# Mutating a minibinder against a TlpA family protein disulfide reductase

Target, a TlpA family protein disulfide reductase from Sphingomonadales: MLASPVLAKPPKVGQPAPPFSAKLLDGTKISSADLAGKVVIINFWATWCAPCREEMPLLGTWMKVNGPNGLMIIAVTQEMGLPLAKLKKVTDPIGLPISNSFRGNYADLGGVPTNYVIDRGGVLRYAKAGAFTIEQLNALLLPLLNTPAPASAMSPATAP

Starting binder, 63 residues: MSLLKKFEKYYKKVKKKAAKSGSKEDKQLAKNTKKNLKFFRKLDKKVWSPFDDDDDSKKKKKR

A model of the two together, with the target as the first chain:
């Protein structure tokens, strides 16, 4: 029996990822349940963050290439009052789903960018501040994408 | 080094490794990297131009 503060603790690599929900800039609502069976990246970023701006096009290419293979990336901004039209001029070419309305026991880990990676079984496999290198991203994501979802987490072509 | 040059350098490395090993895993990595680089080349300059201009006359104040 867990003592008491498990729900208050930051998410821990190797454990089930906390549930979450997000509303994308296009109004789409996505929950962790909707993404069952997919590899999910939750990326925290800010417009003033030069490493974020460098990393995001890389993440966008991964989303375009591997989205059909079960990769989902949600880029979360905590900045308020950002001009949506200006954001869309960046995010549409990049191809990253952007959320400014995220709920879940996830936070930046002392800075941006912060990336969380969740495997197809809903287990957190990565939780760190700092931008991915190309090598890190490939080494982490390809094995996760190649691992089949557990039967209980299998999704059809889209979220239920 | 620019991210594009890093990406191209990385692709050369993984392509060479795949040719040498012939393994399914290395071939998949090289193929996936090639596809990613193709899209990344298309996005490099244009992606950041709205922020580089810092002149979004459309509702600039809304932000």
């Amino acid at each position: 029996m867990l003592a008491s503060p498990v729900l208050a603790k930051p998410p821990k690599v190797g454990q089930p990822a906390p549930p979450f929900s997000a509303k994308l800039l296009d109004g789409t609502k996505i929950s962790s349940a909707d993404l069952a069976g997919k590899v999910v990246i939750i990326n925290f970023w800010a417009t003033w963050c030069a490493p974020c701006r460098e990393e995001m096009p890389l993440l966008g290419t991964w989303m375009k290439v591997n989205g059909p293979n079960g990769l989902m990336i949600i880029a979360v901004t905590q900045e308020m009052g950002l001009p949506l039209a200006k954001l869309k001029k960046v995010t549409d070419p990049i191809g990253l789903p952007i959320s400014n309305s995220f709920r879940g026991n996830y936070a930046d880990l002392g800075g941006v960018p912060t990336n969380y990676v969740i495997d197809r079984g809903g287990v957190l496999r990565y939780a760190k501040a700092g931008a991915f290198t190309i090598e890190q991203l490939n080494a982490l994501l390809l094995p996760l994408l190649n691992t089949p979802a557990p039967a209980s987490a299998m999704s059809p072509a889209t979220a239920p | 080094m620019s991210l594009l040059k890093k990406f191209e350098k990385y692709y050369k490395k993984v392509k060479k490794k795949a040719a040498k090993s012939g393994s399914k895993e290395d071939k998949q990595l090289a193929k996936n990297t090639k596809k990613n680089l193709k899209f990344f080349r298309k996005l490099d300059k244009k992606v950041w131009s709205p922020f580089d201009d810092d002149d979004d006359s459309k509702k600039k104040k809304k932000r």

Binder helix 1 lay near target Ile134, helix 2 crossed target Pro57 to Asn66 and reached Leu142, and helix 3 sat between target Arg53 and the stretch from Lys86 to Ile94. All structures and binding effects here were computed, not measured.

Each candidate was made from, and compared with, the best design so far, called the parent. Mutated positions belong to the binder, and their contact partners to the target.

## p.Gln28Met + p.Lys35Glu + p.Asn36Met

In helix 2, Gln28 hydrogen-bonded to Asn146, Lys35 touched Val65, and Asn36 lay against Thr61, Trp62 and Val65, hydrogen-bonding to the first two. Predicted binding was weaker. Glu35 and Met36 kept the packing, but the hydrogen bonds from positions 28 and 36 disappeared, perhaps without compensation.

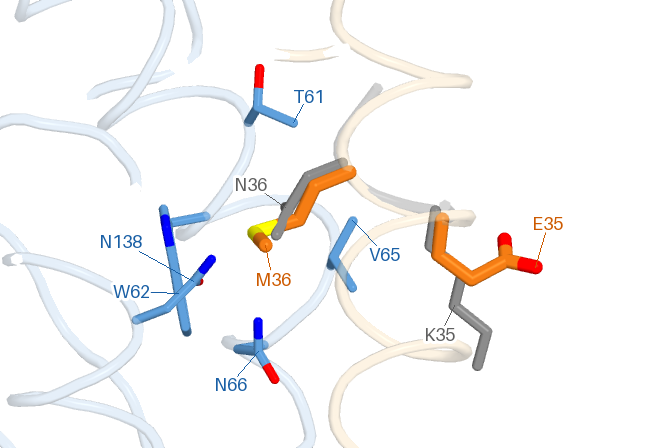
p.Asn36Met and p.Lys35Glu near Thr61, Trp62 and Val65, with old side chains gray, new ones orange and target residues blue. These views use one predicted model apiece and draw its polar contacts as dashes; the text follows the consensus of the predictions, so the two can differ.

## p.Pro50Met + p.Phe51Trp

In helix 3, Pro50 touched Val90, and Phe51 contacted Thr47, Lys86, Leu87 and Val90. Predicted binding was essentially unchanged. Met50 stayed on Val90, while Trp51 added Leu82, Pro83 and a backbone hydrogen bond with Lys86. Binder Asn36 lost its hydrogen bonds, possibly offsetting this.

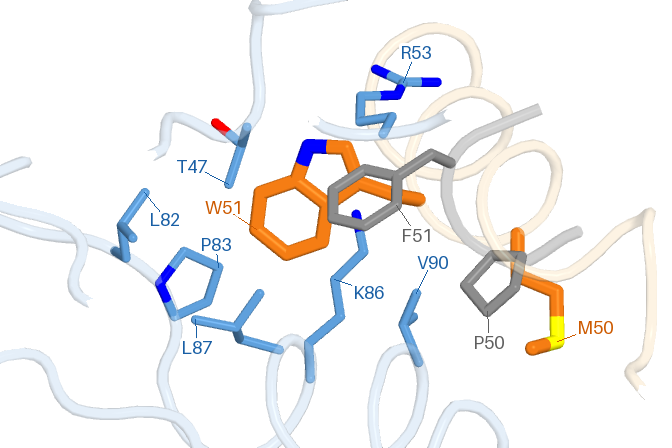
p.Phe51Trp and p.Pro50Met near target Pro83, Lys86 and Val90.

## p.Phe40His + p.Asp44Tyr

Phe40 in helix 2 covered Pro57, Leu58 and Thr61; loop residue Asp44 had no stable partner. Computed binding fell sharply. The complex could not be modelled reliably, leaving the cause unclear.

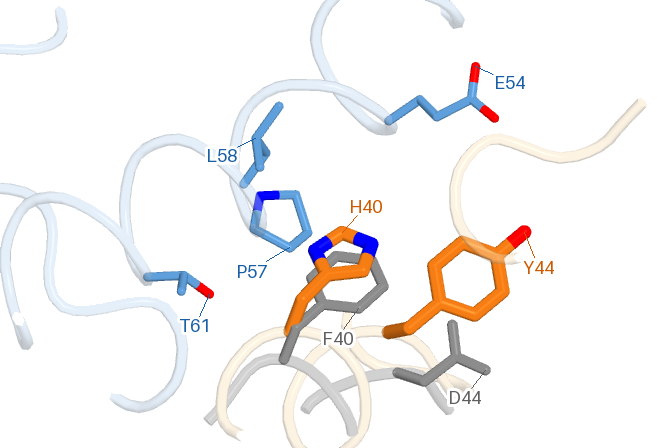
p.Phe40His and p.Asp44Tyr near target Glu54, Pro57 and Thr61.

## p.Asn36Leu + p.Phe51Tyr + p.Arg63Gln

Asn36 met Thr61, Trp62 and Val65, Phe51 lay between Thr47 and Val90, and terminal Arg63 had no steady contact. Predicted binding improved, and this candidate became the parent. Leu36 and Tyr51 kept the same neighbours, and Gln63 remained free. Leucine may suit the largely nonpolar patch well enough to outweigh the lost hydrogen bonds, although no mutation was isolated.

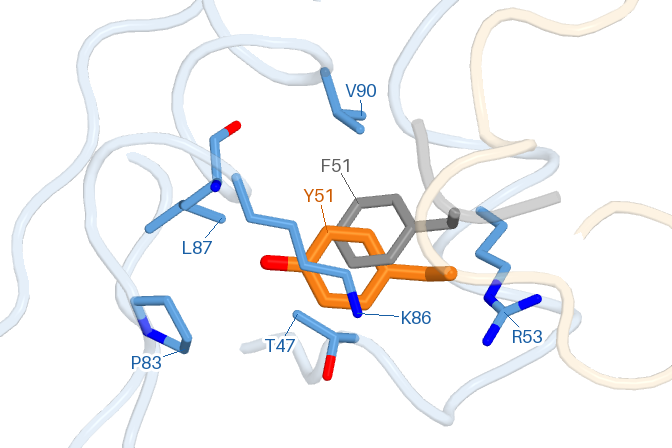
p.Phe51Tyr near target Thr47, Lys86 and Val90.

## p.Leu43Ile + p.Tyr51Phe

Loop residue Leu43 now touched Pro57, and Tyr51 contacted Thr47, Lys86, Leu87 and Val90. The candidate ranked level with the parent. Both replacements preserved these contacts, suggesting that the tyrosine hydroxyl mattered little.

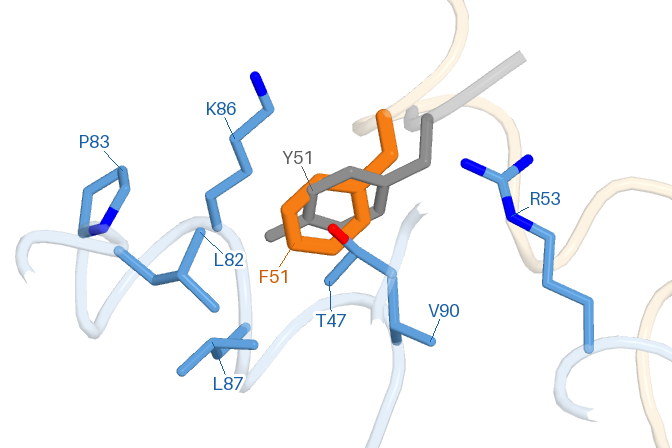
p.Tyr51Phe near target Thr47, Leu87 and Val90.

## p.Phe7His + p.Asp44Tyr + p.Tyr51Trp

Phe7 in helix 1 bridged Leu58 and Ile134, Asp44 was free, and Tyr51 lay beside Lys86. Predicted binding was reduced. Tyr44 reached Glu54 and Trp51 reached Leu82 and Pro83, but His7 lost Leu58, and binder Leu3 left Ile134. Polar histidine may fit poorly between aliphatic side chains.

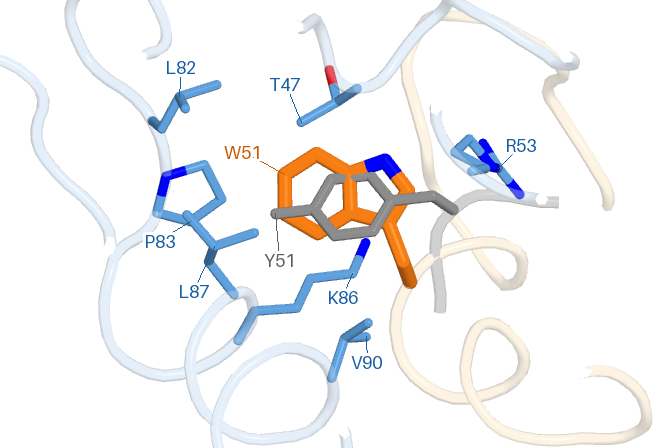
p.Tyr51Trp near target Leu82, Pro83 and Lys86.

## p.Tyr10Arg + p.Asn32Asp

Tyr10 in helix 1 rested on Ile134, Glu135 and Asn138; Asn32 in helix 2 touched Leu142 and hydrogen-bonded to Asn66. The candidate was predicted to bind far worse. Arg10 only grazed Asn138, Asp32 had no stable partner, and binder Leu29 lost its contacts. The new charges probably loosened this edge of the interface.

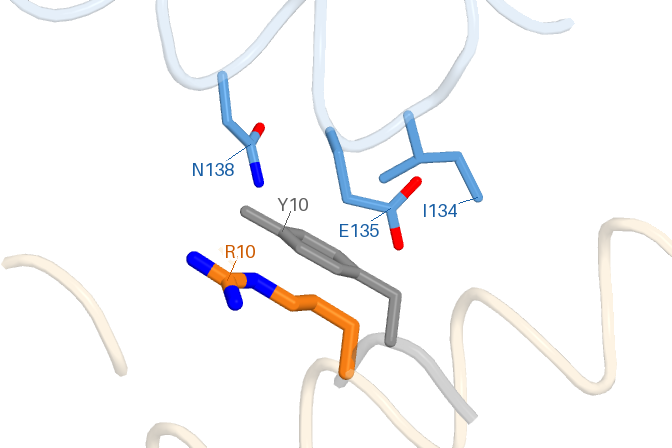
p.Tyr10Arg near target Ile134, Glu135 and Asn138.

## p.Tyr10Gln + p.Pro50Tyr

Tyr10 spanned Ile134, Glu135 and Asn138, and Pro50 touched Val90. Computed binding held steady. Gln10 kept Ile134 and Glu135, Tyr50 merely brushed Lys86 and Lys89, and binder Lys13 formed a salt bridge with Glu135. Neither original ring appeared essential.

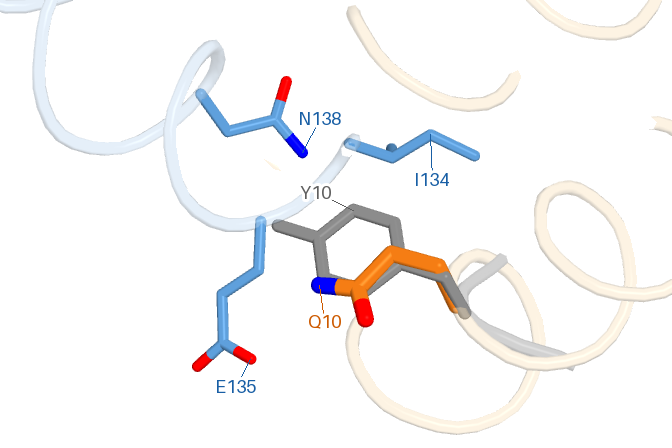
p.Tyr10Gln near target Ile134, Glu135 and Asn138.

## p.Phe40Leu + p.Leu43Ile

Both original residues touched Pro57, and Phe40 also reached Leu58. Predicted binding stayed about the same. Leu40 lost Leu58, but both replacements held Pro57, so smaller nonpolar packing apparently sufficed here.

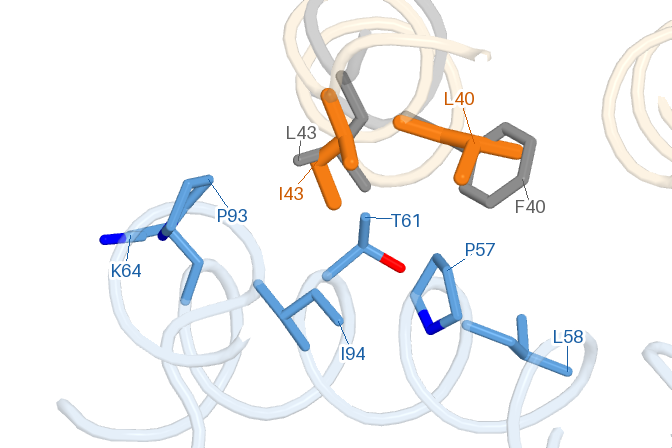
p.Leu43Ile and p.Phe40Leu near target Pro57, Leu58 and Thr61.

## p.Leu29Ile + p.Phe39Ala + p.Tyr51Gln

In helix 2, Leu29 contacted Asn138 and Leu142, and Phe39 touched Val65; Tyr51 lay between Thr47 and Val90. This candidate ranked lower. Ile29 kept only Leu142, Ala39 and Gln51 made marginal contact, and binder Trp48 shifted away from Trp45 and Met56. Removing the rings may have unseated helix 3.

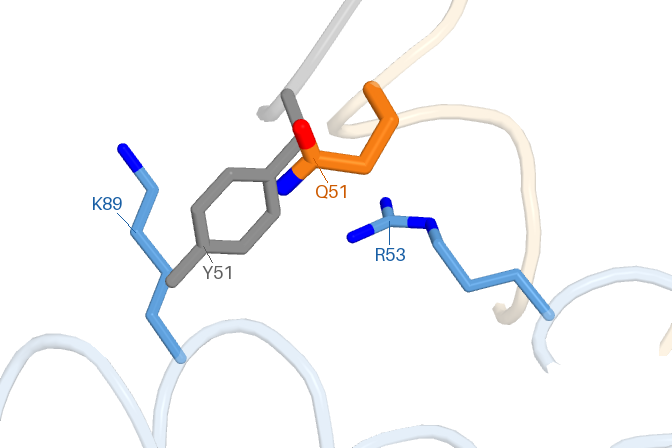
p.Tyr51Gln near target Arg53 and Lys89, with the old binder laid onto the new pose.

## p.Phe7Tyr + p.Trp48Leu

Phe7 bridged Leu58 and Ile134. Trp48 in helix 3 sat among Trp45, Arg53, Met56, Val90 and Ile94, hydrogen-bonding to the Arg53 backbone. Predicted binding was much weaker, and no dependable pose emerged. Leucine can supply neither the indole's surface nor its hydrogen bond, although Tyr7 may have contributed.

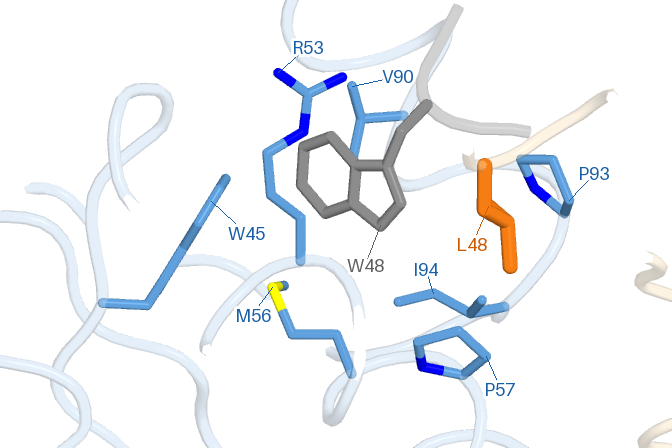
p.Trp48Leu near target Trp45, Arg53 and Met56.

## p.Leu29Asp + p.Trp48Gln + p.Tyr51Thr

Leu29 touched Asn138 and Leu142, while Trp48 and Tyr51 both bordered Val90. Computed binding dropped steeply. The binder's placement was uncertain, plausibly because polar residues had replaced hydrophobic packing at both ends of the site.

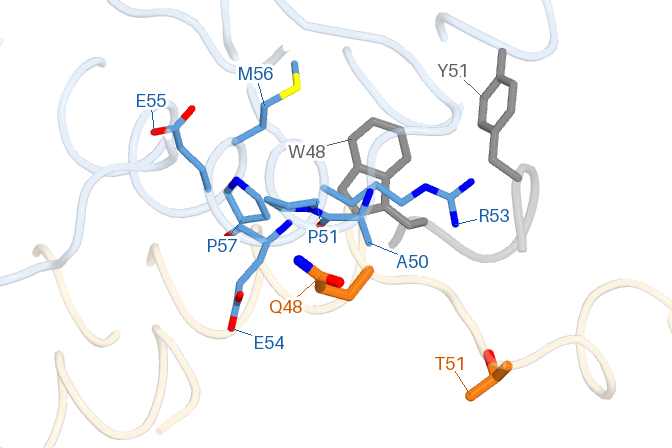
p.Trp48Gln and p.Tyr51Thr near target Arg53, Glu54 and Met56, with the candidate laid onto the parent's pose.

## p.Phe7Ile + p.Val47Phe + p.Tyr51Arg

Phe7 met Leu58 and Ile134, Val47 in helix 3 touched Val90, Pro93 and Ile94, and Tyr51 lay beside Lys86. The candidate ranked far lower and had no reliable pose. Crowding by Phe47, lost packing at position 7, or repulsion between Arg51 and target Lys86 could each have contributed.

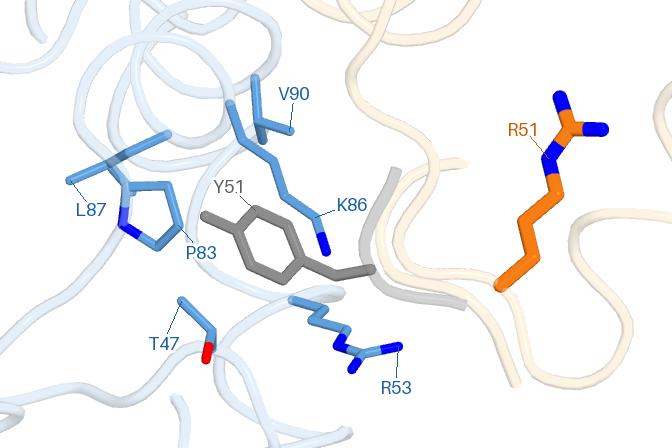
p.Tyr51Arg near target Arg53, Lys86 and Val90, with the candidate laid onto the parent's pose.

## p.Phe39Val + p.Leu43Ile

Phe39 touched only Val65, and Leu43 touched Pro57. Predicted binding was stronger, making this the new parent. Val39 contacted Thr61, Lys64 and Val65, Ile43 kept Pro57, and binder Tyr10 gained a hydrogen bond to Asn138. Since Ile43 had appeared in neutral candidates, a closer fit by compact Val39 was the likelier explanation, though it was not tested alone.

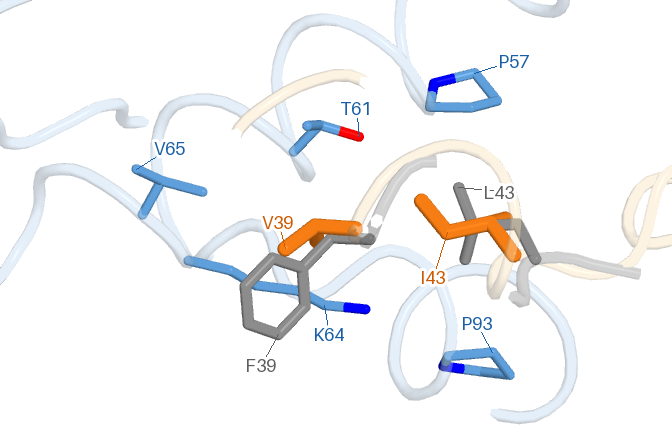
p.Phe39Val and p.Leu43Ile near target Pro57, Lys64 and Val65.

## p.Tyr10Phe + p.Ile43Val + p.Val47Ala

Tyr10 hydrogen-bonded to Asn138, Ile43 touched Pro57, and Val47 met Val90, Pro93 and Ile94. Computed binding went down. Phe10 and Val43 kept their packing, but the hydrogen bond vanished and Ala47 made no lasting contact. Given that Gln10 had been tolerated, the shortened side chain at 47 seemed the likelier cause.

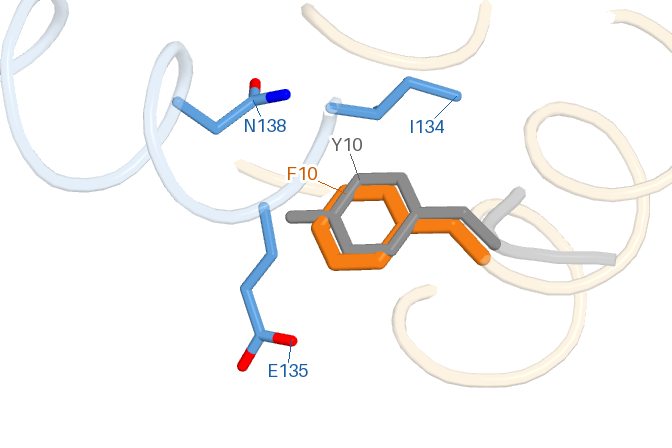
p.Tyr10Phe near target Ile134, Glu135 and Asn138.

## p.Phe40His + p.Pro50Glu + p.Tyr51Trp

Phe40 covered Pro57, Leu58 and Thr61. Pro50 and Tyr51 both touched Lys86 and Val90, and Tyr51 also met Thr47 and made a backbone hydrogen bond with Arg53. The candidate was predicted to bind worse. His40 lost Leu58 but hydrogen-bonded to Thr61, and Trp51 extended to Leu82 and Pro83. Glu50 scarcely reached the nearby target lysines, so it may have given up packing without gaining a salt bridge.

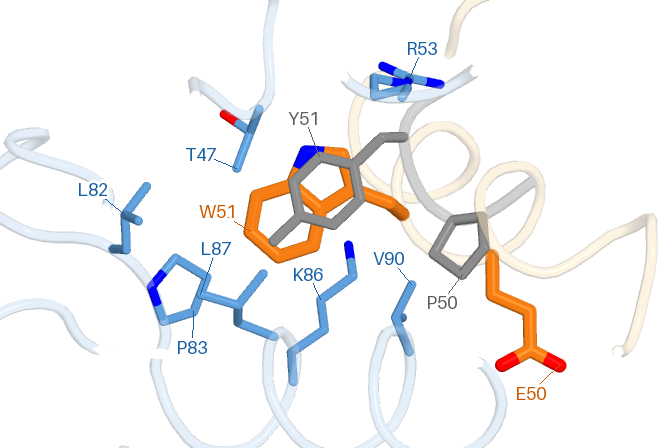
p.Tyr51Trp and p.Pro50Glu near target Pro83, Lys86 and Val90.

## p.Phe40Leu + p.Ile43His

Phe40 and Ile43 shared Pro57, with Phe40 also on Leu58 and Thr61. Predicted binding was greatly reduced. His43 stayed on Pro57, but Leu40 only skimmed Thr61. Leucine had been tolerated beside Ile43 in an earlier parent, so this patch may need hydrophobic cover from at least one of the two positions.

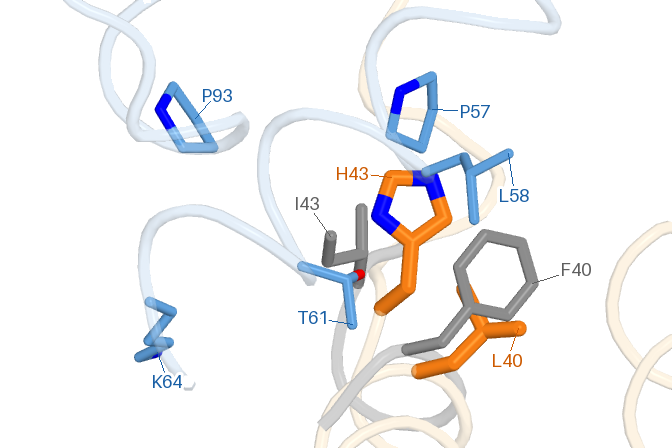
p.Ile43His and p.Phe40Leu near target Pro57, Leu58 and Thr61.

## p.Phe40His + p.Tyr51Trp

Phe40 lay on Pro57, Leu58 and Thr61, and Tyr51 on Thr47, Lys86 and Val90. Predicted binding was effectively unchanged. His40 kept only Thr61, with a hydrogen bond, while Trp51 added Leu82, Pro83 and Leu87, perhaps balancing the loss. The same pair had ranked lower with Glu50, implicating that glutamate.

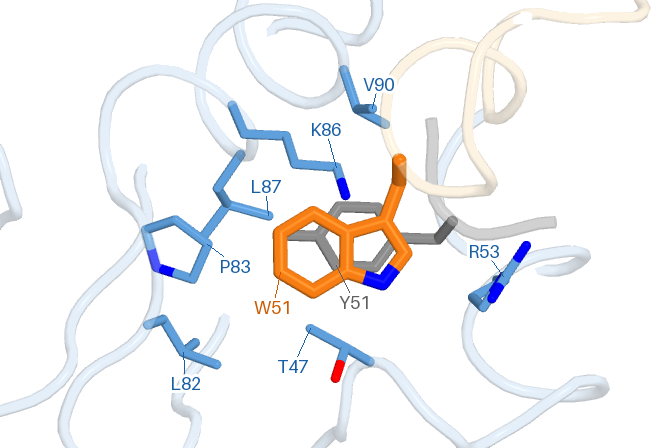
p.Tyr51Trp near target Leu82, Pro83 and Leu87.

## p.Leu3Met + p.Tyr51Trp

Leu3 in helix 1 touched Glu54 and Ile134, and Tyr51 met Thr47, Lys86 and Val90. The candidate ranked higher and became the parent. Met3 kept Ile134. Trp51 left Val90 but added Leu82, Pro83, Leu87 and a backbone hydrogen bond with Lys86. Its broader packing may have paid off with Phe7 and Phe40 intact, although Met3 could share the credit.

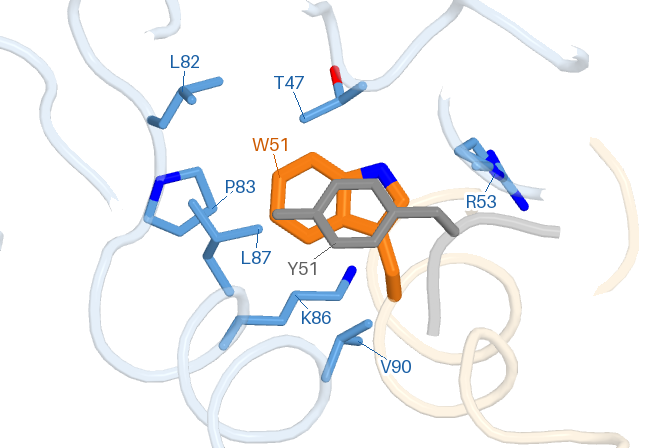
p.Tyr51Trp near target Thr47, Leu82, Pro83 and Lys86.

## The final design and what the target favors

The best design carried p.Leu3Met + p.Asn36Leu + p.Phe39Val + p.Leu43Ile + p.Phe51Trp + p.Arg63Gln. It was predicted to bind far better than the start, with a confidently modelled interface.

Final binder: MSMLKKFEKYYKKVKKKAAKSGSKEDKQLAKNTKKLLKVFRKIDKKVWSPWDDDDDSKKKKKQ

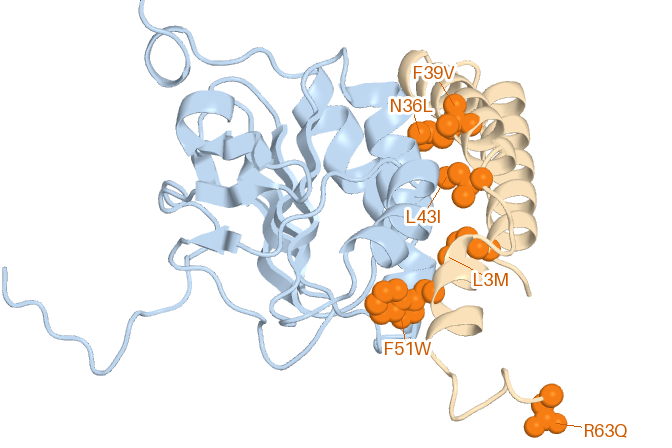
The final complex, with the target pale blue, the binder pale orange and side chains that differ from the start as orange spheres.

The predictions favored a mostly hydrophobic binder face, though every inference came from combined mutations. In helix 3, they favored Trp48 against target Trp45, Arg53 and Met56, an aromatic residue at 51 reaching toward target Leu82 to Leu87, and valine-sized packing at 47. Binder Asp52 added a salt bridge with target Arg53.

Along the target helix from Pro57 to Val65, the preferred binder residues were Leu36, compact Val39, Phe40 and an aliphatic residue at 43. Near target Ile134, they were Phe7, supported by Met3 and Tyr10, with Leu29 beside target Asn138.

The predictions argued against replacing binder Trp48 or Phe7, placing a nonaromatic residue at 51, weakening positions 40 and 43 together, introducing Arg10 with Asp32, or putting glutamate at 50.